Client: The target is an integron cassette protein, Hfx-Cass5 domain-containing, from Bacteroidota, possibly just one domain of it. The binder is a nanobody.

Target sequence: MESDNIQEIGINQNGQLFIKPDKRKFPLIYRTATEVHWDSNKNILYSPKPREWTYLDWFRHIITTLETECDCKLQITPETIWVSIPETLNAEIRNDKK

Starting design: QVQLQESGGGLVQAGGSLRLSCAASGSISFGSIAGWYRQAPGKQRELVAAIYKSDITLYANSVKGRFTISRDNAANTVYLQMNSLKPEDTAVYYCNVNLRDSGGLSEAYWGQGTQVTVSS

A model of the two together, with the target as the first chain:
Amino acid sequence: MESDNIQEIGINQNGQLFIKPDKRKFPLIYRTATEVHWDSNKNILYSPKPREWTYLDWFRHIITTLETECDCKLQITPETIWVSIPETLNAEIRNDKK
Amino acid sequence: QVQLQESGGGLVQAGGSLRLSCAASGSISFGSIAGWYRQAPGKQRELVAAIYKSDITLYANSVKGRFTISRDNAANTVYLQMNSLKPEDTAVYYCNVNLRDSGGLSEAYWGQGTQVTVSS
Repeated sequence: MESDNIQEIGINQNGQLFIKPDKRKFPLIYRTATEVHWDSNKNILYSPKPREWTYLDWFRHIITTLETECDCKLQITPETIWVSIPETLNAEIRNDKK
Repeated sequence: QVQLQESGGGLVQAGGSLRLSCAASGSISFGSIAGWYRQAPGKQRELVAAIYKSDITLYANSVKGRFTISRDNAANTVYLQMNSLKPEDTAVYYCNVNLRDSGGLSEAYWGQGTQVTVSS
């Protein structure tokens, strides 16, 4: 299992959760995972604005997809930048990662 | 070409159960992720449940504890067991599965949809 760091994690103006890996790129992720997308200009993974699933559910979907399908474990570090994420959601995500 | 056959839908009373099946045919194998989506009248199609290659599962909050996604790789079939059904579960349900063909190419495929109607 290879690992990489999360450089940024946030919610964009369209209400979509995004995750920017430090080093890895996933331009073909759409073939592997339902509704996980890659923006090659920004080098981010992103998911749709939540409807039935919560932001935490979409975070879990992205992370699980990368671990199981791409053999890549993304890690939250002290250097991870959090963009427009409420403190309660930040706590949920950090607790889910342990 | 890969074909997906969805079955198990229908009309059921609230509190009842249904089991949806999505079977893949041809010279194929399951690749990675399978999921069930649903689309209620006037709404966008939404992810309900996902099962990953490692058999980890994730569910929408509205169905946790009531629905169970599972898969039988030998039968190339994904299931959705739906218990304690509510009128709010009324929708067309679609499977979406990642399949690897005989040439090794892996890609996501959609079923044609199966109607689930839950009456009060």

How does it sit?

Consultant: Every binding verdict comes from assessing a modelled interface, so structures and outcomes alike are computed, not measured. Numbering is sequential along each chain.

The nanobody's CDR2 lies against a target helix, with binder Tyr52 hydrogen-bonding to His61 and packing against Thr64, Thr65 and Thr68. CDR1 reaches target Glu69. In the framework, binder Arg38 and Glu46 form salt bridges with target Glu52 and Arg51, and Leu47 rests on target Trp53 and Trp58. CDR3's Asn96 hydrogen-bonds to target Thr34. This design is the first baseline, and each round tests swaps in the binder against the best so far.

Client: What does Tyr59→Asn/Ala108→Asp do?

Consultant: It is predicted to be neutral, and the baseline stays. Tyr59 in CDR2 only grazes target Trp53 and Asp57, as Ala108 in CDR3 does target Arg31, so there may be little to lose. The variant's placement is too uncertain to read new contacts.

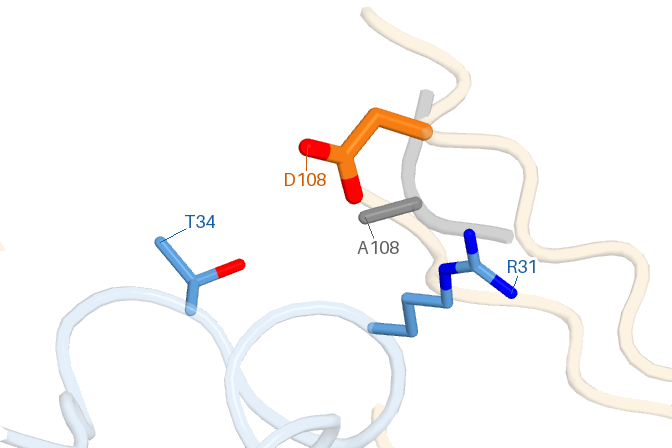
Ala108→Asp near target Arg31 and Thr34, with the old side chain gray, the new one orange and target residues blue. The close-ups each come from a single predicted structure, whose polar contacts are dashed; the discussion ignores those that don't recur across predictions.

Client: And Tyr52→Thr/Lys53→Ser, in CDR2?

Consultant: Predicted binding is weaker, so both are dropped. The baseline's tyrosine spans four residues of the target helix, and its lysine hydrogen-bonds to the backbone of target Thr68. No reliable model emerges, but these shorter side chains plausibly cannot reach as far.

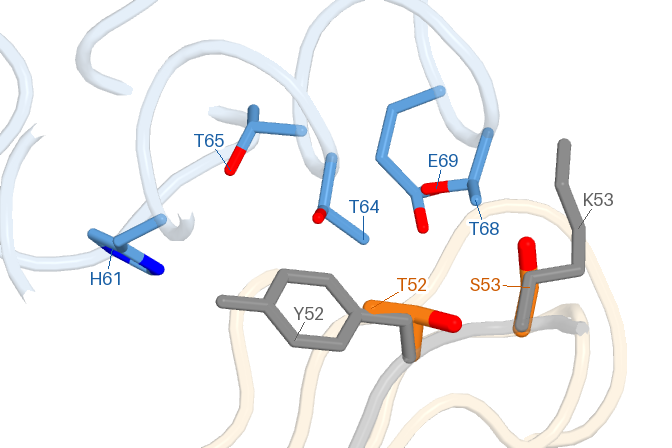
Tyr52→Thr/Lys53→Ser laid onto the baseline's pose, with target His61, Thr64, Thr65 and Thr68.

Client: How about Ile33→Asp/Tyr52→Arg?

Consultant: That pair is expected to reduce affinity and is not kept. Ile33 in CDR1 packs against target Ala33, Thr65 and Glu69, so aspartate could put like charges together. Arginine offers length without tyrosine's aromatic ring. With the docking unresolved, either could be responsible.

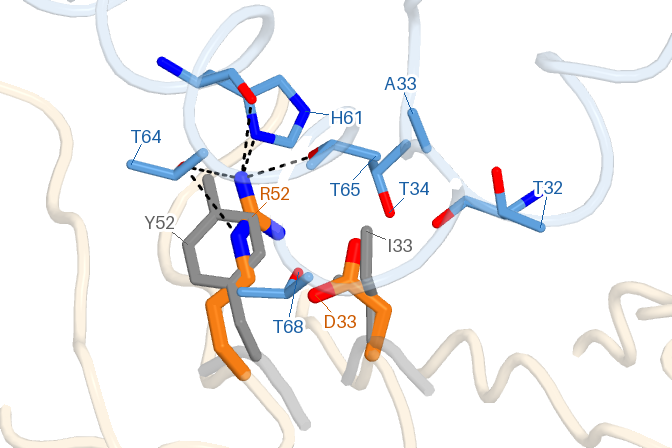
Ile33→Asp/Tyr52→Arg near target Ala33, His61 and Thr65.

Client: What about Tyr52→Leu/Leu105→Pro?

Consultant: It ranks worse, leaving the baseline in place. Leucine is hydrophobic but cannot make tyrosine's hydrogen bond to target His61. Leu105 only brushes target Arg31, though proline could reshape CDR3. Both explanations are inferences, since the variant has no dependable pose.

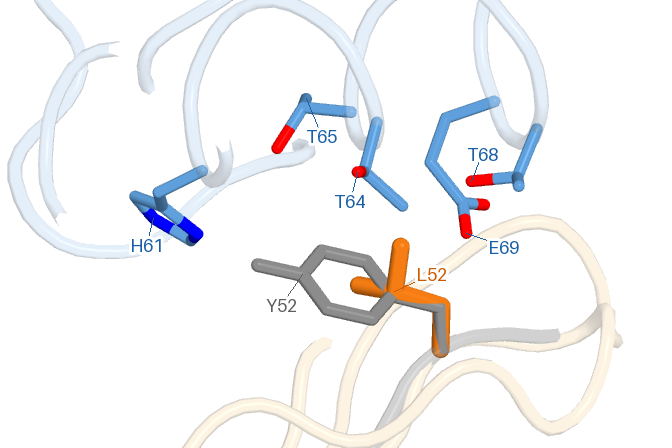
Tyr52→Leu laid onto the baseline's pose, beside target His61, Thr64 and Thr65.

Client: How does Leu58→Ile/Ala108→Ser fare?

Consultant: Predicted affinity holds level, so neither is adopted. In CDR2, isoleucine keeps leucine's packing on target Trp53 and Arg60 but loses His61. Ser108 goes beyond alanine's glancing contact, bonding backbone to backbone with target Arg31 and hydrogen-bonding to Thr34. The loss and gains may cancel.

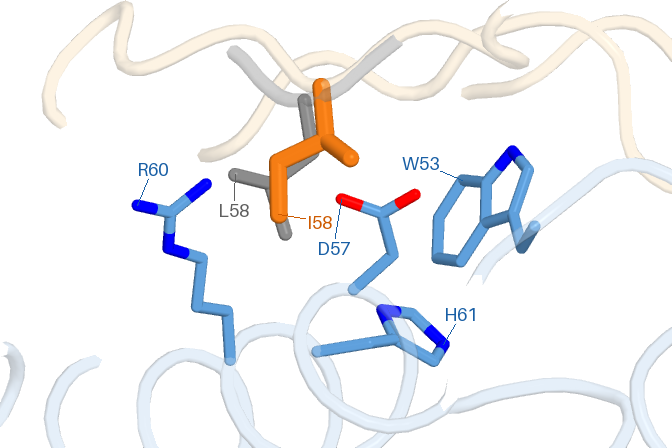
Leu58→Ile among target Trp53, Asp57, Arg60 and His61.

Client: What happens with Ser54→Asn/Ile56→Thr?

Consultant: Predicted affinity rises, and this becomes the baseline. Both sit in CDR2. Asn54 packs against target Thr68, which serine hardly reached, while Thr56 gives up isoleucine's contact with target Thr64. The longer polar side chain at 54 may suit this threonine-rich surface, but the swaps are not tested separately.

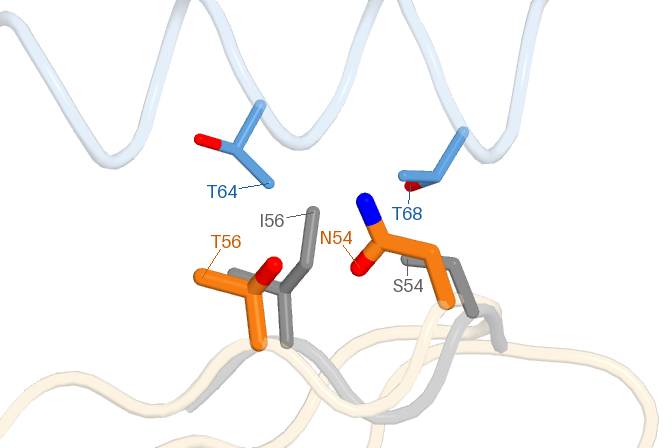
Ser54→Asn/Ile56→Thr beside target Thr64 and Thr68.

Client: And Tyr52→Thr/Tyr59→Trp?

Consultant: Predicted binding is much weaker, and both are discarded. In this baseline Tyr52 bonds to target His61 and packs against it and Thr64, while Tyr59 remains peripheral. The new arrangement is uncertain. Losing Tyr52 is the likelier cause, though tryptophan's bulk could contribute.

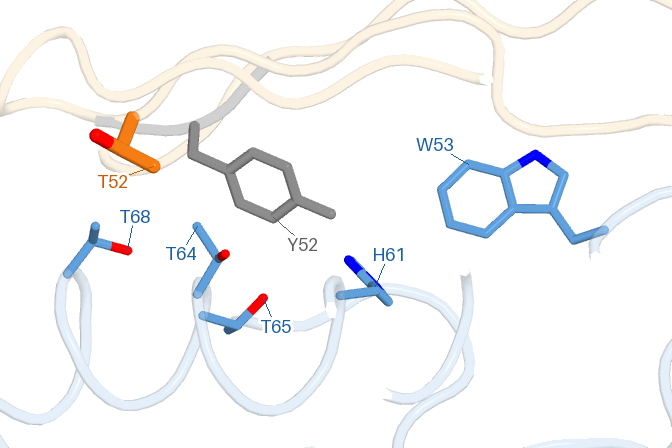
Tyr52→Thr near target Trp53, His61 and Thr64.

Client: What comes of Gly31→Tyr/Ala108→Glu?

Consultant: The pair is predicted to be deleterious, so the baseline stands. Gly31 in CDR1 has no lasting target contact, while Ala108 in this baseline shares a backbone hydrogen bond with target Arg31. Larger side chains might disturb either loop, but without a trustworthy model the cause stays open.

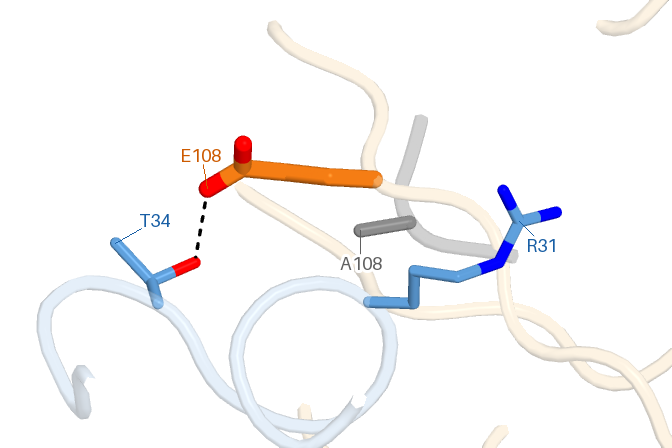
Ala108→Glu near target Arg31 and Thr34.

Client: How about Ser32→Ile/Tyr59→Glu?

Consultant: It ranks about the same and is not carried forward. In CDR1, isoleucine retains serine's packing on target Glu69 but loses the hydrogen bond. Glu59 stays as marginal as tyrosine, and binder Val48 gains a backbone hydrogen bond to target Trp53. Serine's bond appears dispensable here.

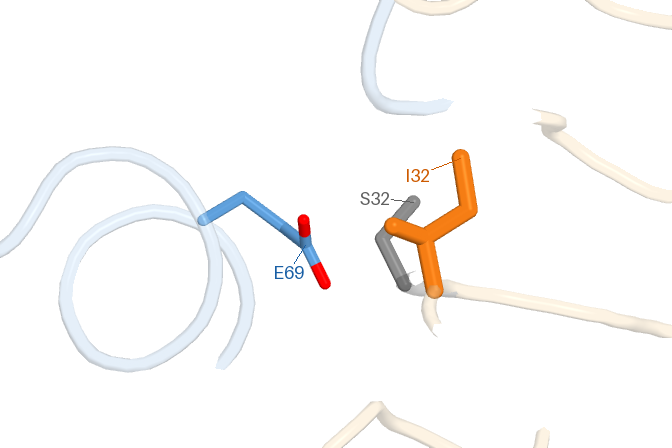
Ser32→Ile beside target Glu69.

Client: And Ser32→Asn/Tyr52→Asn?

Consultant: Predicted affinity falls sharply, so neither stays. The original residues hydrogen-bond to target Glu69 and His61. Asparagine can form such bonds too, but offers far less packing surface than tyrosine. The variant cannot be placed reliably, though position 32's tolerance of isoleucine points suspicion at 52.

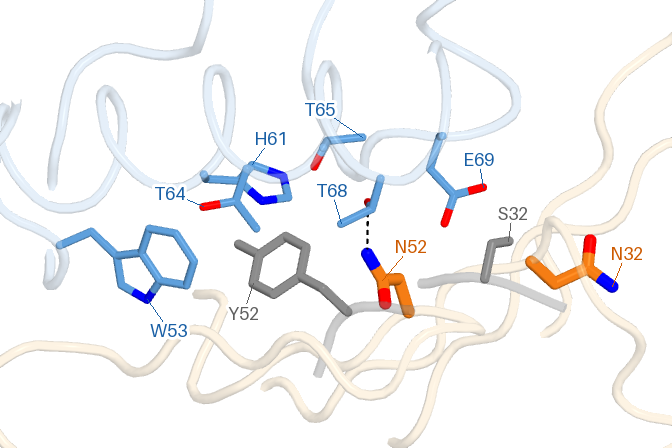
Ser32→Asn/Tyr52→Asn near target His61, Thr64 and Glu69.

Client: What does Ile33→Thr/Ser106→Arg do?

Consultant: Predicted binding is essentially unchanged, as is the baseline. Thr33 trades packing on target Ala33 and Glu69 for backbone and side-chain hydrogen bonds to Glu69. Position 106 in CDR3 still only skims target Arg31. Binder Leu47 and Trp110 lose their packing on target Trp58 and Thr34, respectively, perhaps offsetting the new bonds.

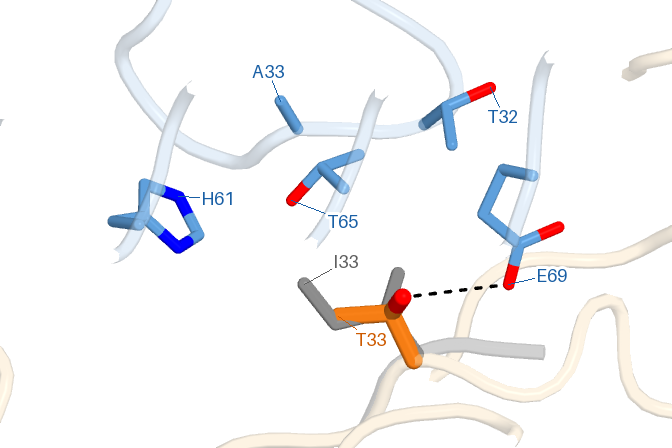
Ile33→Thr near target Ala33, Thr65 and Glu69.

Client: What about Gly31→Ile/Ser32→Thr?

Consultant: Together they are expected to enhance affinity, and they enter the baseline. Ile31, like glycine, makes no persistent target contact, and Thr32 packs on target Glu69 without serine's hydrogen bond. The contacts do not explain the gain, though branched side chains might steady CDR1.

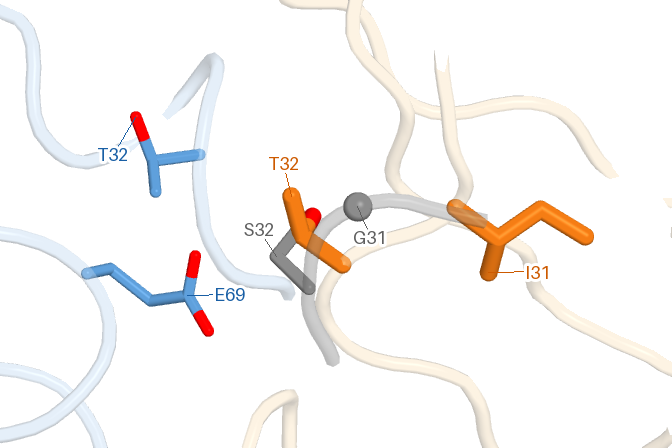
Gly31→Ile/Ser32→Thr near target Thr32 and Glu69.

Client: How does Asn96→Lys/Ala108→Gln fare, in CDR3?

Consultant: It ranks worse and is set aside. Lys96 keeps asparagine's hydrogen bond to target Thr34 but not its packing. Gln108, where alanine made scant contact, packs on target Arg31 and bonds to Thr34 and the backbones of Tyr30 and Arg31. Binder Thr32 and Ser106 gain bonds to target Glu69, and Asn98 to the target's Thr32 backbone.

However, binder Ile33 and Leu47 lose their packing on target Ala33 and Trp58, and Lys53 loses its bond to target Thr68. The longer side chains may shift the fit, costing more than the added bonds return.

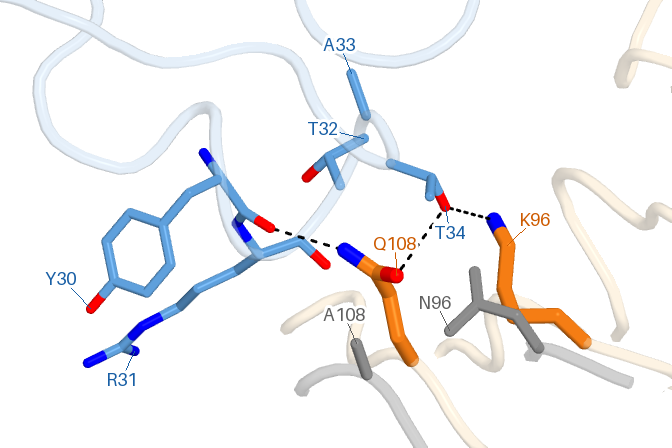
Asn96→Lys/Ala108→Gln along target Tyr30, Arg31 and Thr34.

Client: And Tyr52→Gly/Ala108→Ser?

Consultant: That is predicted to be strongly deleterious, so the baseline holds. Glycine removes the whole side chain that meets target His61 and Thr64, while Ala108 has little contact to lose. No clear pose results, but Ser108 appeared earlier in a neutral pair, making glycine the likelier cause.

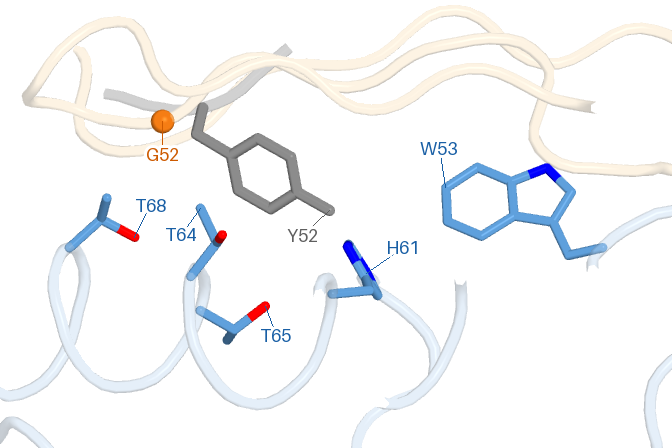
Tyr52→Gly near target His61, Thr64 and Thr65.

Client: What happens with Thr32→Ser/Leu58→Met?

Consultant: Predicted binding is stronger, and both join the baseline. The restored serine hydrogen-bonds to target Glu69, where threonine only packed. Met58 keeps leucine's contacts with target Trp53 and Arg60 and exchanges His61 for Asp57. Its flexible, unbranched chain may fit that patch better, though either swap could supply the gain.

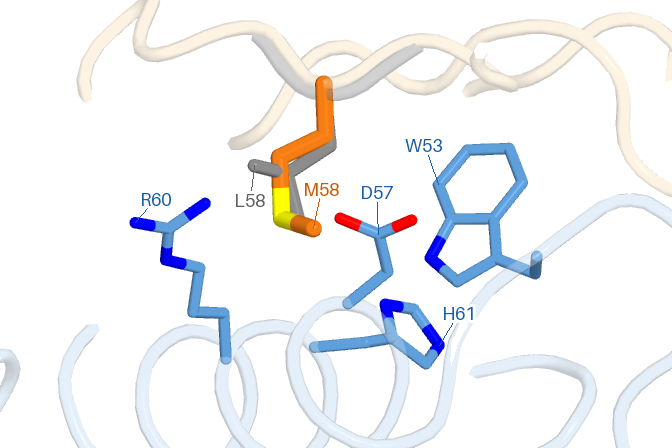
Leu58→Met among target Trp53, Asp57, Arg60 and His61.

Client: How about Asn98→Thr, in CDR3?

Consultant: It is predicted to be beneficial and is kept. Asparagine packed on target Thr32 and Ala33, whereas threonine packs on Thr32 and hydrogen-bonds to its backbone. Binder Tyr37 gains a bond to target Thr34, and Ala108 a backbone bond with target Arg31. Binder Ile33 loses contact with target Ala33, and Lys53 and Asn96 lose their bonds to target Thr68 and Thr34.

This swap stands alone, so it earns the credit. Its compact, hydroxyl-bearing side chain probably seats CDR3 better against this stretch of target.

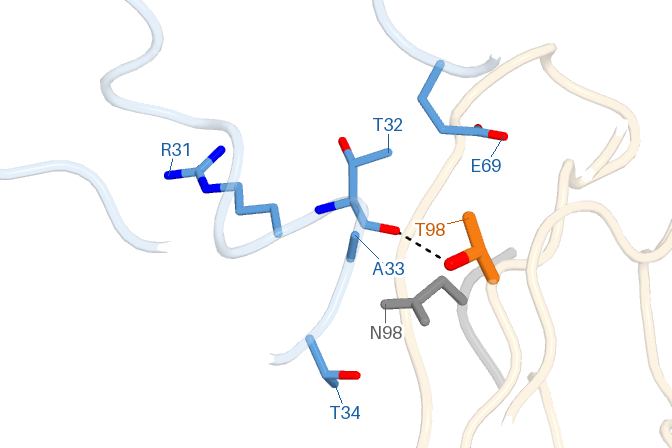
Asn98→Thr beside target Arg31, Thr32, Ala33 and Thr34.

Client: Which design is best overall?

Consultant: The one carrying Gly31→Ile/Ser54→Asn/Ile56→Thr/Leu58→Met/Asn98→Thr, with position 32 back to serine. Its predicted binding is far stronger than the starting design's, and its interface is modelled with confidence.

Final design: QVQLQESGGGLVQAGGSLRLSCAASGSISFISIAGWYRQAPGKQRELVAAIYKNDTTMYANSVKGRFTISRDNAANTVYLQMNSLKPEDTAVYYCNVTLRDSGGLSEAYWGQGTQVTVSS

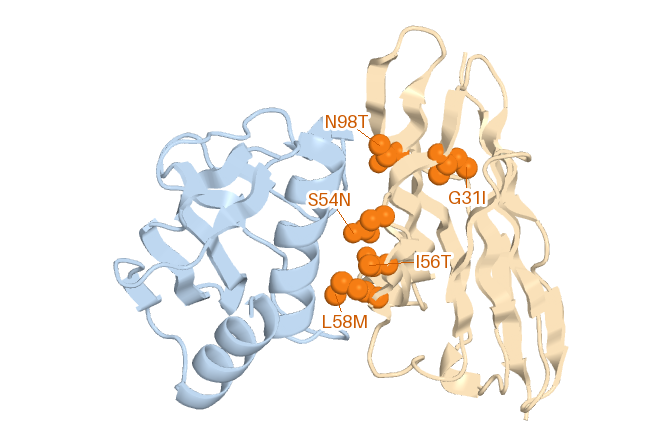
The whole final complex, target pale blue and binder pale orange, with side chains that differ from the start as orange spheres.

Client: So what does this target want from a binder?

Consultant: The predictions favor tyrosine at binder position 52, offering a ring and a hydrogen bond to target His61. Around it, they favor polar Asn54 against target Thr68, accompanied by Thr56, and flexible, hydrophobic Met58 against target Trp53, Asp57 and Arg60. Target Glu69 is served by small Ser32 and hydrophobic Ile33, though both positions tolerate some change, and Ile31 is carried along without a direct contact. Binder Thr98, bonding to the target's Thr32 backbone, is the one gain isolated.

The framework contacts persist, although no swap tests them. Binder Arg38 and Glu46 complement the charges of target Glu52 and Arg51, Leu47 covers target Trp53 and Trp58, and Tyr37 and Trp110 meet target Thr34.

The predictions argue against replacing Tyr52, since every variant that does so ranks worse, albeit always with a second swap. They also caution, less firmly, against glutamate or glutamine at binder 108, and against adding hydrogen bonds at the expense of existing packing.